Reshaping a nanobody against the flagellar chaperone FliS

The surface this nanobody covers is a helical face of FliS, a flagellar secretion chaperone from Gammaproteobacteria. Leucines and a tyrosine lie there among polar and charged side chains. All structures and effects described here come from a prediction model and may not reflect real binding.

The target: MYSTNSAAAQYKRINTESALEQANPHQLIQMLMNGAIERLIQAKAAMQNGDIPLKGLLLGKATMIIAGLQSSLDPKHSRDLVDNLDALYDYMQRRLLEANIKNDPVMIDEVSNLMRTVKSAWDAIAPAA

The starting nanobody: QVQLVESGGGVVQPGRSLRLSCAASGSGFIILLMGWYRQAPGKQRELVASITVRDGTANYADSVKGRFTISRDNSKNTMYLQMNSLKPEDTAVYYCYAVALPISSSVRSSDVTYWGQGTQVTVSS

Backbone model:
């Protein structure tokens, strides 16, 4: 599904916690997905509080994480599944840009819920099984 | 292919209610999220409400919170928008939309969004 080397590089660009460098490839993707969701929750709160600089920063970080998930997709797996996830991640990034421009928290919620859906499917796949 | 068919639009007086329906059909897709956009004459299309298929989480534009309720009937693969206390500013074409992914690797999609044809809602005295 995802390239381990690309996912690790994207995670390190976004986070500095050394304990997370020991995560297996499946856990790295989980951490990226959680990281995006957390930034989106914080961005919505910043937007609702009128903190425009913080909102922009947090939406930017969430967008970078989603771009990292997109760039980590491995075309060796199911081609149609990879192409579909690529399109979904592109949609999410476009929606976050629009949410930022329009100051629209409903669009943030939409992306958060799409990411939770993808993460739920990812969490259900156990690499050790 | 996901096909979306809206119904339930019409002309009503302010303060009245309407219920929009969106029936989703098609094979080879998993629908992740459904929702409603609206577009009034001369205005940009705006997201009104959405509902996540997996757990039923609903989200609303501030302009409709407390008046509109989105819901979904899992058994019929149909989404509803209950619109109460309608105002003239709710007048628009309402579009059903869905975000969906193909189940089969033999189905290719370059875009994950699907749209209905729209249904007119007019609120006038």

Numbering runs sequentially along each chain, with no antibody scheme. Mutations are always in the nanobody and are made on the parent sequence, meaning the best design so far. At the outset, the model cannot place the nanobody on FliS with confidence.

Per the model, L33I+R54I+Y97F probably impairs recognition of the target. The mutations touch all three binding loops, rebranching a leucine in CDR1, removing a charge in CDR2 and a hydroxyl in CDR3. Neither parent nor mutant docks reliably, so contacts cannot explain the drop.

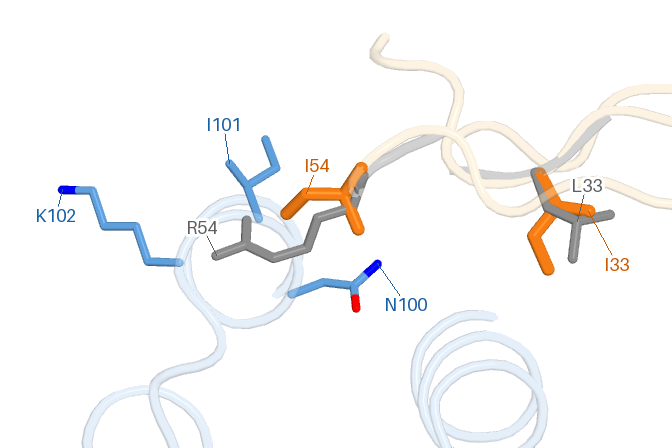
R54I and L33I near target N100, I101 and K102, with the parent overlaid on the mutant's pose (old side chains gray, new ones orange, target blue). These views use one predicted model apiece and draw its polar contacts as dashes; the description keeps to bonds found in a majority of the models.

Next is R54H+Y97P+R108E, predicted to be a looser binder than the parent sequence. It gives up two arginines and puts a proline at the base of CDR3, where it might strain the backbone. There is still no dependable interface to examine.

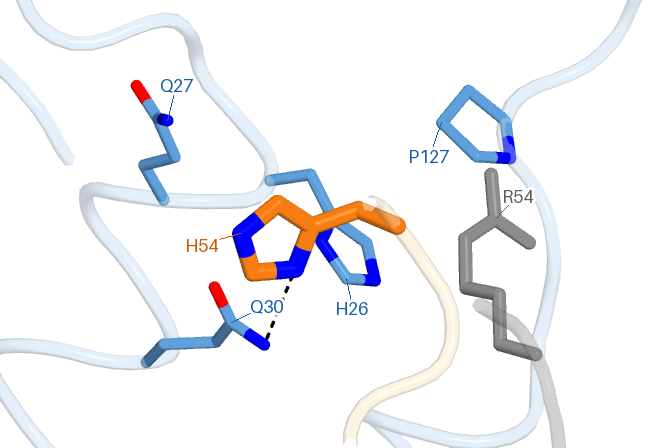
R54H near target H26, Q27, Q30 and P127, with the parent overlaid on the mutant's pose.

Against the parent sequence, F29Y+S105H+T113I computes as positive for binding. A defined pose appears. In CDR3, H105 rests against target D80 and hydrogen bonds to it through the backbone, while I113 lays a hydrophobic side chain on target Y91. Y29 in CDR1 makes no lasting contact. The credit cannot be divided, and all three mutations carry forward.

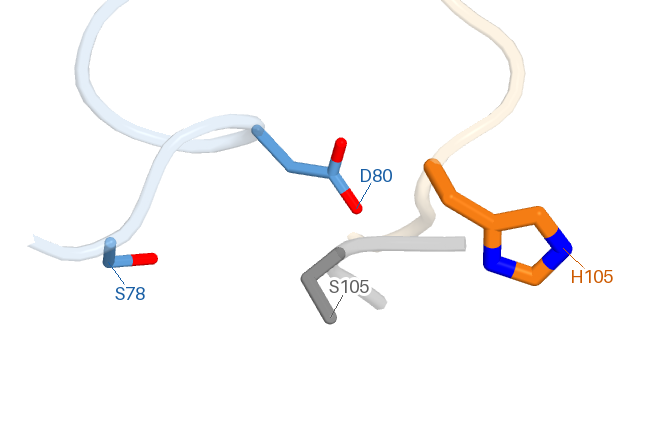
S105H with target S78 and D80.

H105N is expected to destabilize the complex severely, and the pose becomes uncertain. Asparagine could in principle make the same backbone bond to target D80, so the loss suggests that the histidine ring itself helps seat the loop.

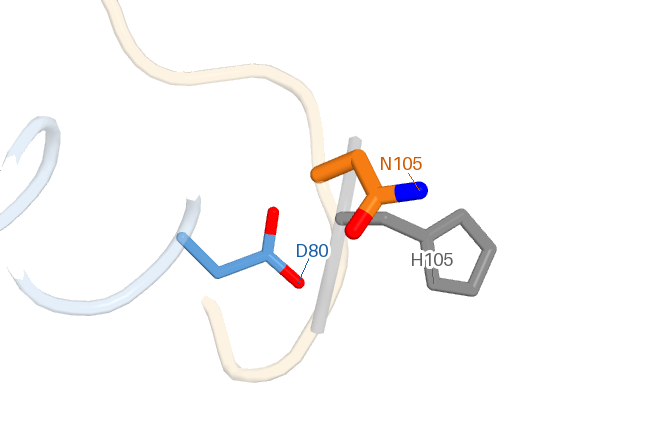
H105N with target D80.

With S110V, predicted affinity falls sharply. The binder's S110 has no steady contact with FliS, yet valine leaves the pose unresolved. The contacts offer no reason, though a branched, greasy residue may disturb the shape of CDR3.

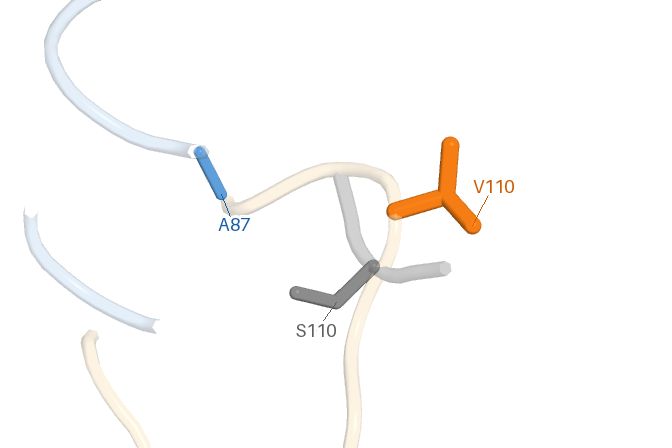
S110V with target A87.

L101F+H105Y+S110I probably does great harm to recognition, according to the model. In the parent, L101 fits against target N84 and L88, and H105 against target D80. Larger rings may crowd both spots, but positions 105 and 110 have each proved sensitive alone, so the phenylalanine cannot be singled out.

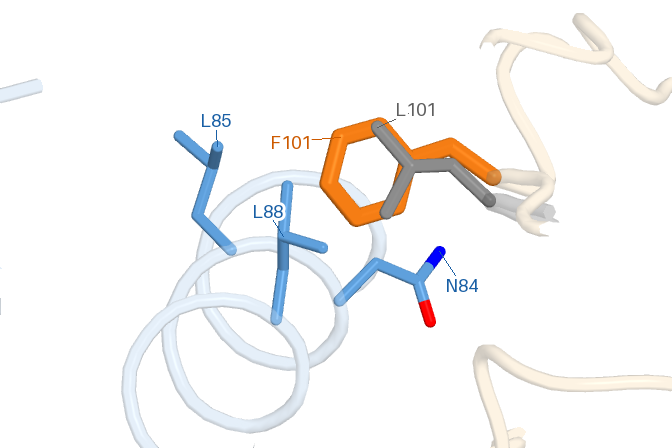
L101F with target N84, L85 and L88.

The mutant S104V+S110R+D111Y is modelled as a far looser binder than the parent sequence. S104 only grazes target D80 and N84, whereas D111 forms a salt bridge with target R94. Tyrosine cannot supply that negative charge, a plausible reason for the vanished pose, although S110 changes too.

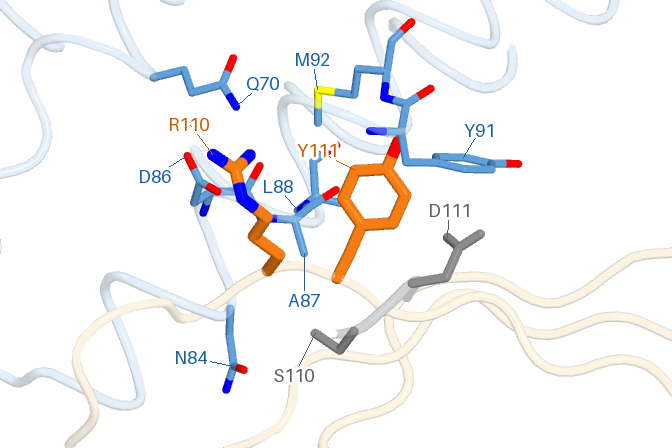
D111Y and S110R overlaid on the parent's pose, with target N84, A87, L88 and Y91.

For L32Y+L101V+I103L, the computed outcome is negative for binding, with no clear docking. The parent's L32 in CDR1 lies against target L88 and L114, and L101 also reaches L88. Tyrosine may be too bulky for this leucine patch, and valine too short. I103 has no steady contact to lose.

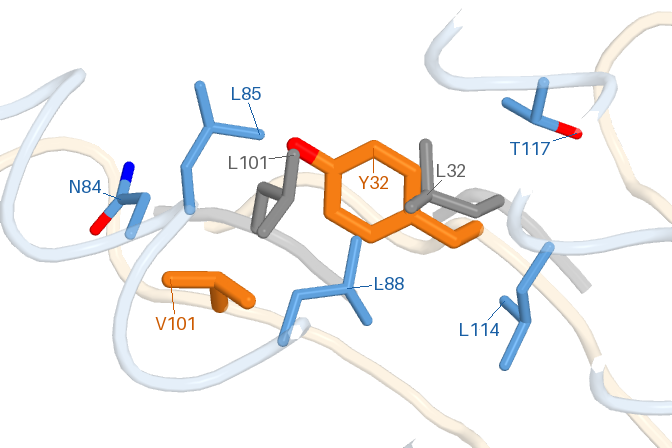
L32Y and L101V with target N84, L85, L88, L114 and T117.

V99L is predicted to destabilize the complex greatly. V99 in CDR3 nestles against target Y91 and L114. Leucine is also hydrophobic, but it branches one carbon farther from the backbone, and the pose is lost. Shape, and not just greasiness, seems to count here.

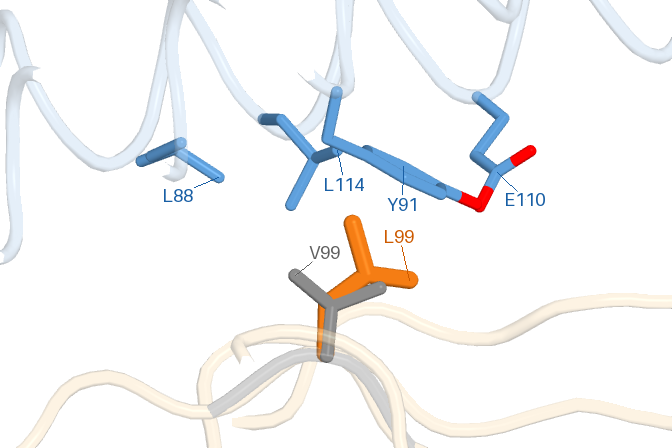
V99L overlaid on the parent's pose, with target L88, Y91, E110 and L114.

With T52K, modelled affinity drops steeply. T52 in CDR2 just brushes target N113, and the mutant has no settled position on FliS. A long, charged lysine may not fit where a compact threonine does.

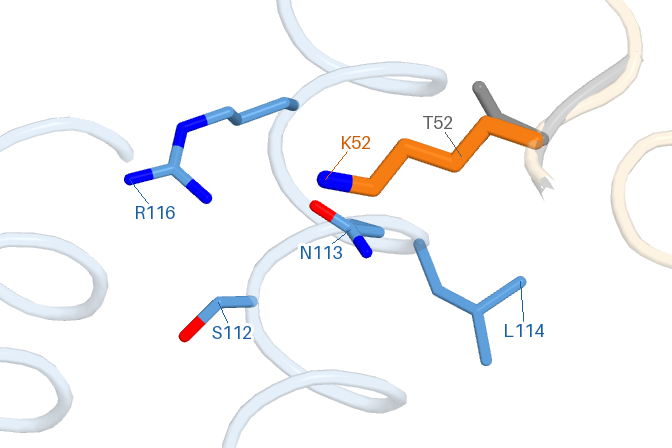
T52K overlaid on the parent's pose, with target S112, N113, L114 and R116.

In the model, T57Y probably weakens recognition. This second CDR2 threonine also lies at the fringe of target N113. The large ring brings an uncertain pose, perhaps because this edge has little room to spare.

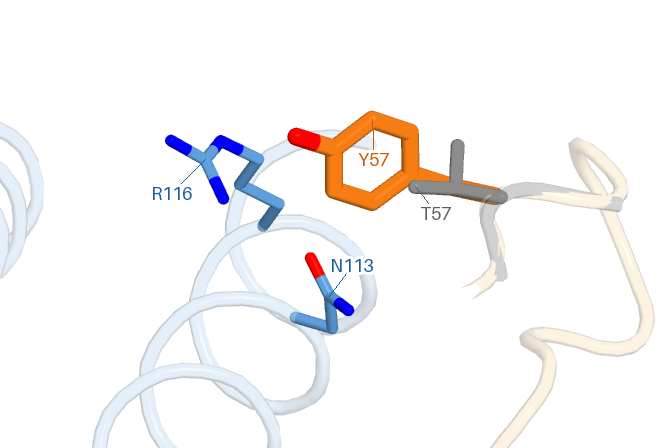
T57Y with target N113 and R116.

N59L+Y97S+S104T yields a predicted binder much looser than the parent sequence. N59 in CDR2 hydrogen bonds to target D109 and N113, and Y97 both leans on and hydrogen bonds to target E110. Leucine has no polar group to offer and serine lacks the reach, so the mutant probably gives up two anchors at once.

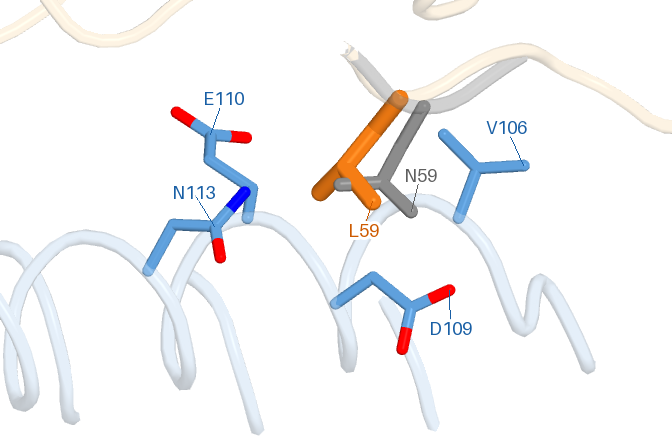
N59L with target V106, D109, E110 and N113.

Compared with the parent sequence, L32Q computes as strongly negative for binding. A polar amide replaces the leucine that meets target L88 and L114, and the docking becomes unreliable. This single change supports the idea that the patch needs a nonpolar partner.

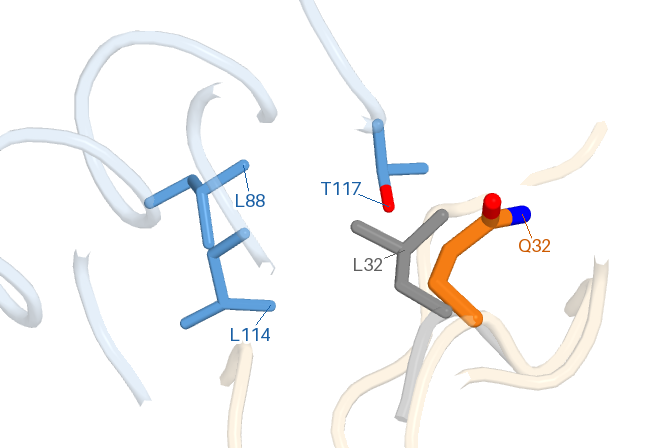
L32Q overlaid on the parent's pose, with target L88, L114 and T117.

The expected outcome of H105K+D111Q+V112L is a far less stable complex. The mutant removes the ring beside target D80, neutralizes the partner of target R94, and enlarges a valine tucked against target A87, L88 and Y91. Any of these could account for the missing pose.

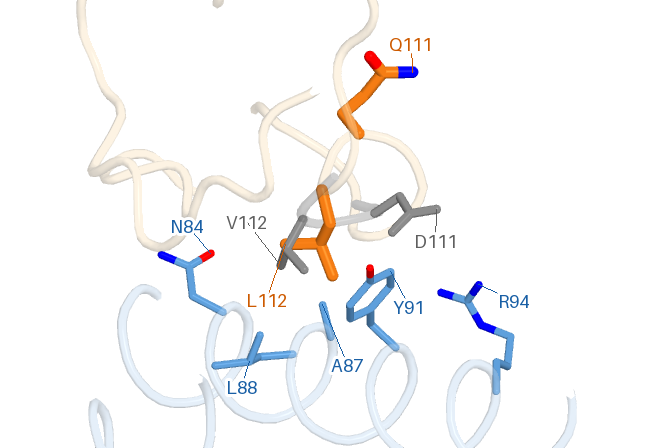
V112L and D111Q with target N84, A87, L88, Y91 and R94.

With Y97W+S104T+S110Q, computed affinity falls a long way and no firm pose remains. Tryptophan stays aromatic but lacks the hydroxyl that suits target E110. The two serines make little or no contact, although the earlier result at position 110 makes them hard to dismiss.

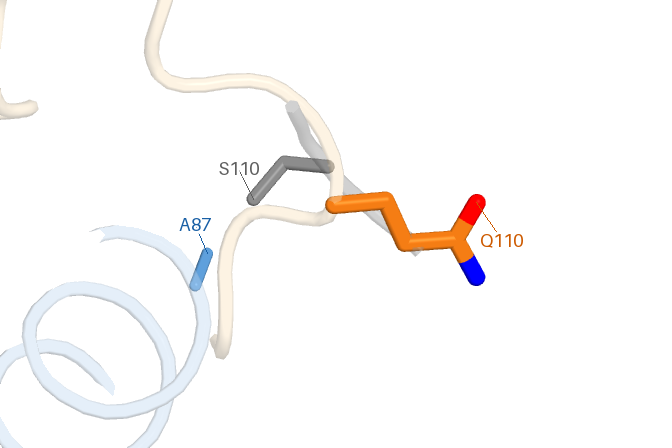
S110Q overlaid on the parent's pose, with target A87.

Per the model, I30Q+V99I+P102W probably enhances recognition. I99 keeps the contacts with target Y91 and L114, adding a carbon while retaining the branch near the backbone that leucine lacks. W102 preserves proline's backbone hydrogen bond to target N84 and extends the packing to target D80 and D83. Position 30 stays off the interface. No mutation is tested alone, and all three join the parent sequence.

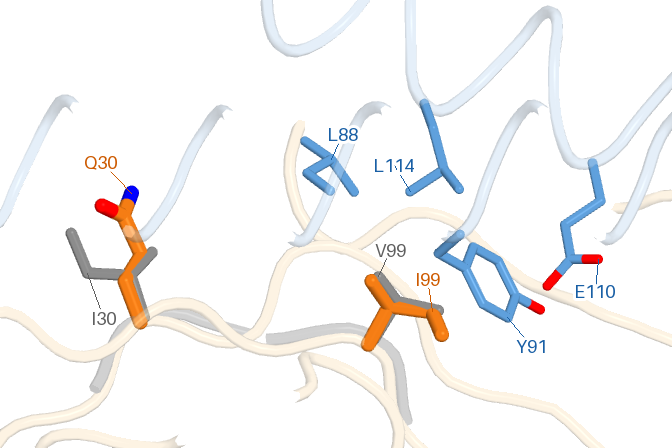
V99I and I30Q with target L88, Y91, E110 and L114.

R54S is predicted to give a tighter binder than the parent sequence. The CDR2 arginine lies against target S120, while serine only skims target T117. T52 also loses its contact with target N113, and H105 loses one hydrogen bond to D80 while keeping the backbone one. These losses do not explain the gain, though shedding a long positive side chain near target R116 may help. The mutation is kept.

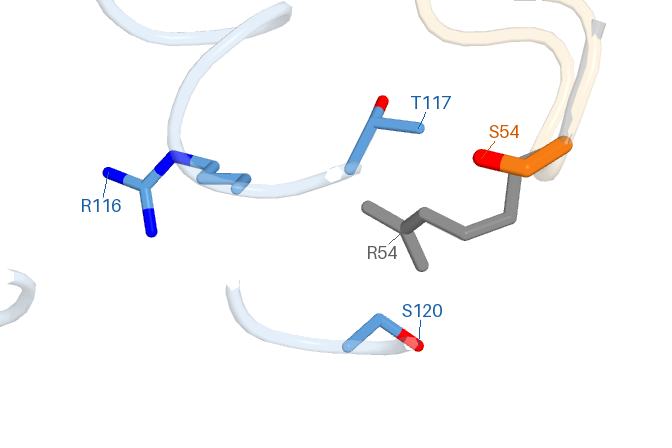
R54S with target R116, T117 and S120.

Set against the parent sequence, I99R+S106R+D111V computes as heavily negative for binding. It puts a charge where I99 meets target Y91 and L114, and removes the salt bridge to target R94. S106 makes only glancing contact with target D80. The first two of these losses are the likelier reasons the pose dissolves.

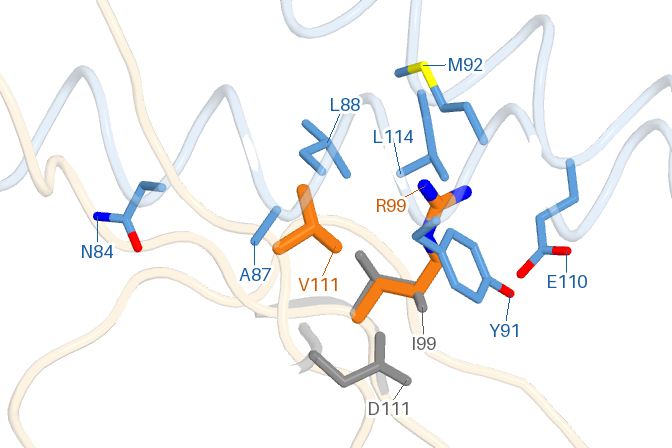
I99R and D111V overlaid on the parent's pose, with target L88, Y91, E110 and L114.

The best design carries F29Y+I30Q+R54S+V99I+P102W+S105H+T113I. It has a confidently modelled interface and is predicted to bind far better than the start.

Its sequence: QVQLVESGGGVVQPGRSLRLSCAASGSGYQILLMGWYRQAPGKQRELVASITVSDGTANYADSVKGRFTISRDNSKNTMYLQMNSLKPEDTAVYYCYAIALWISHSVRSSDVIYWGQGTQVTVSS

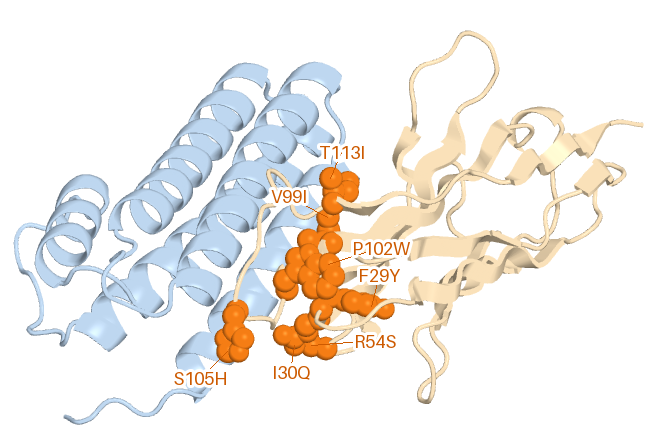
The final complex, with FliS pale blue, the nanobody pale orange and side chains that differ from the start as orange spheres.

On this face of FliS, the predictions favor a closely fitted hydrophobic center. The binder's L32, L33, I99, L101, V112 and I113 together cover target A87, L88, Y91 and L114, while framework L47 meets target V106 and M107. Medium aliphatic side chains suit this center, with valine or isoleucine preferred over leucine at 99.

Around it, the model favors matched polar partners: an acid at binder position 111 for target R94, asparagine at 59 for target D109 and N113, tyrosine at 97 for target E110, and framework Y37 for target R95. The backbones of the binder's W102 and H105 hold target N84 and D80, and histidine is the preferred side chain at 105. Much of this rests on contacts and combined mutations rather than isolated tests.

The predictions argue against polar or charged groups in the hydrophobic center, bulk at binder positions 52 and 57, and losing the acid at 111. They also prefer serine to arginine at 54, and favor leaving the binder's S110 alone even though it makes no steady contact with the target.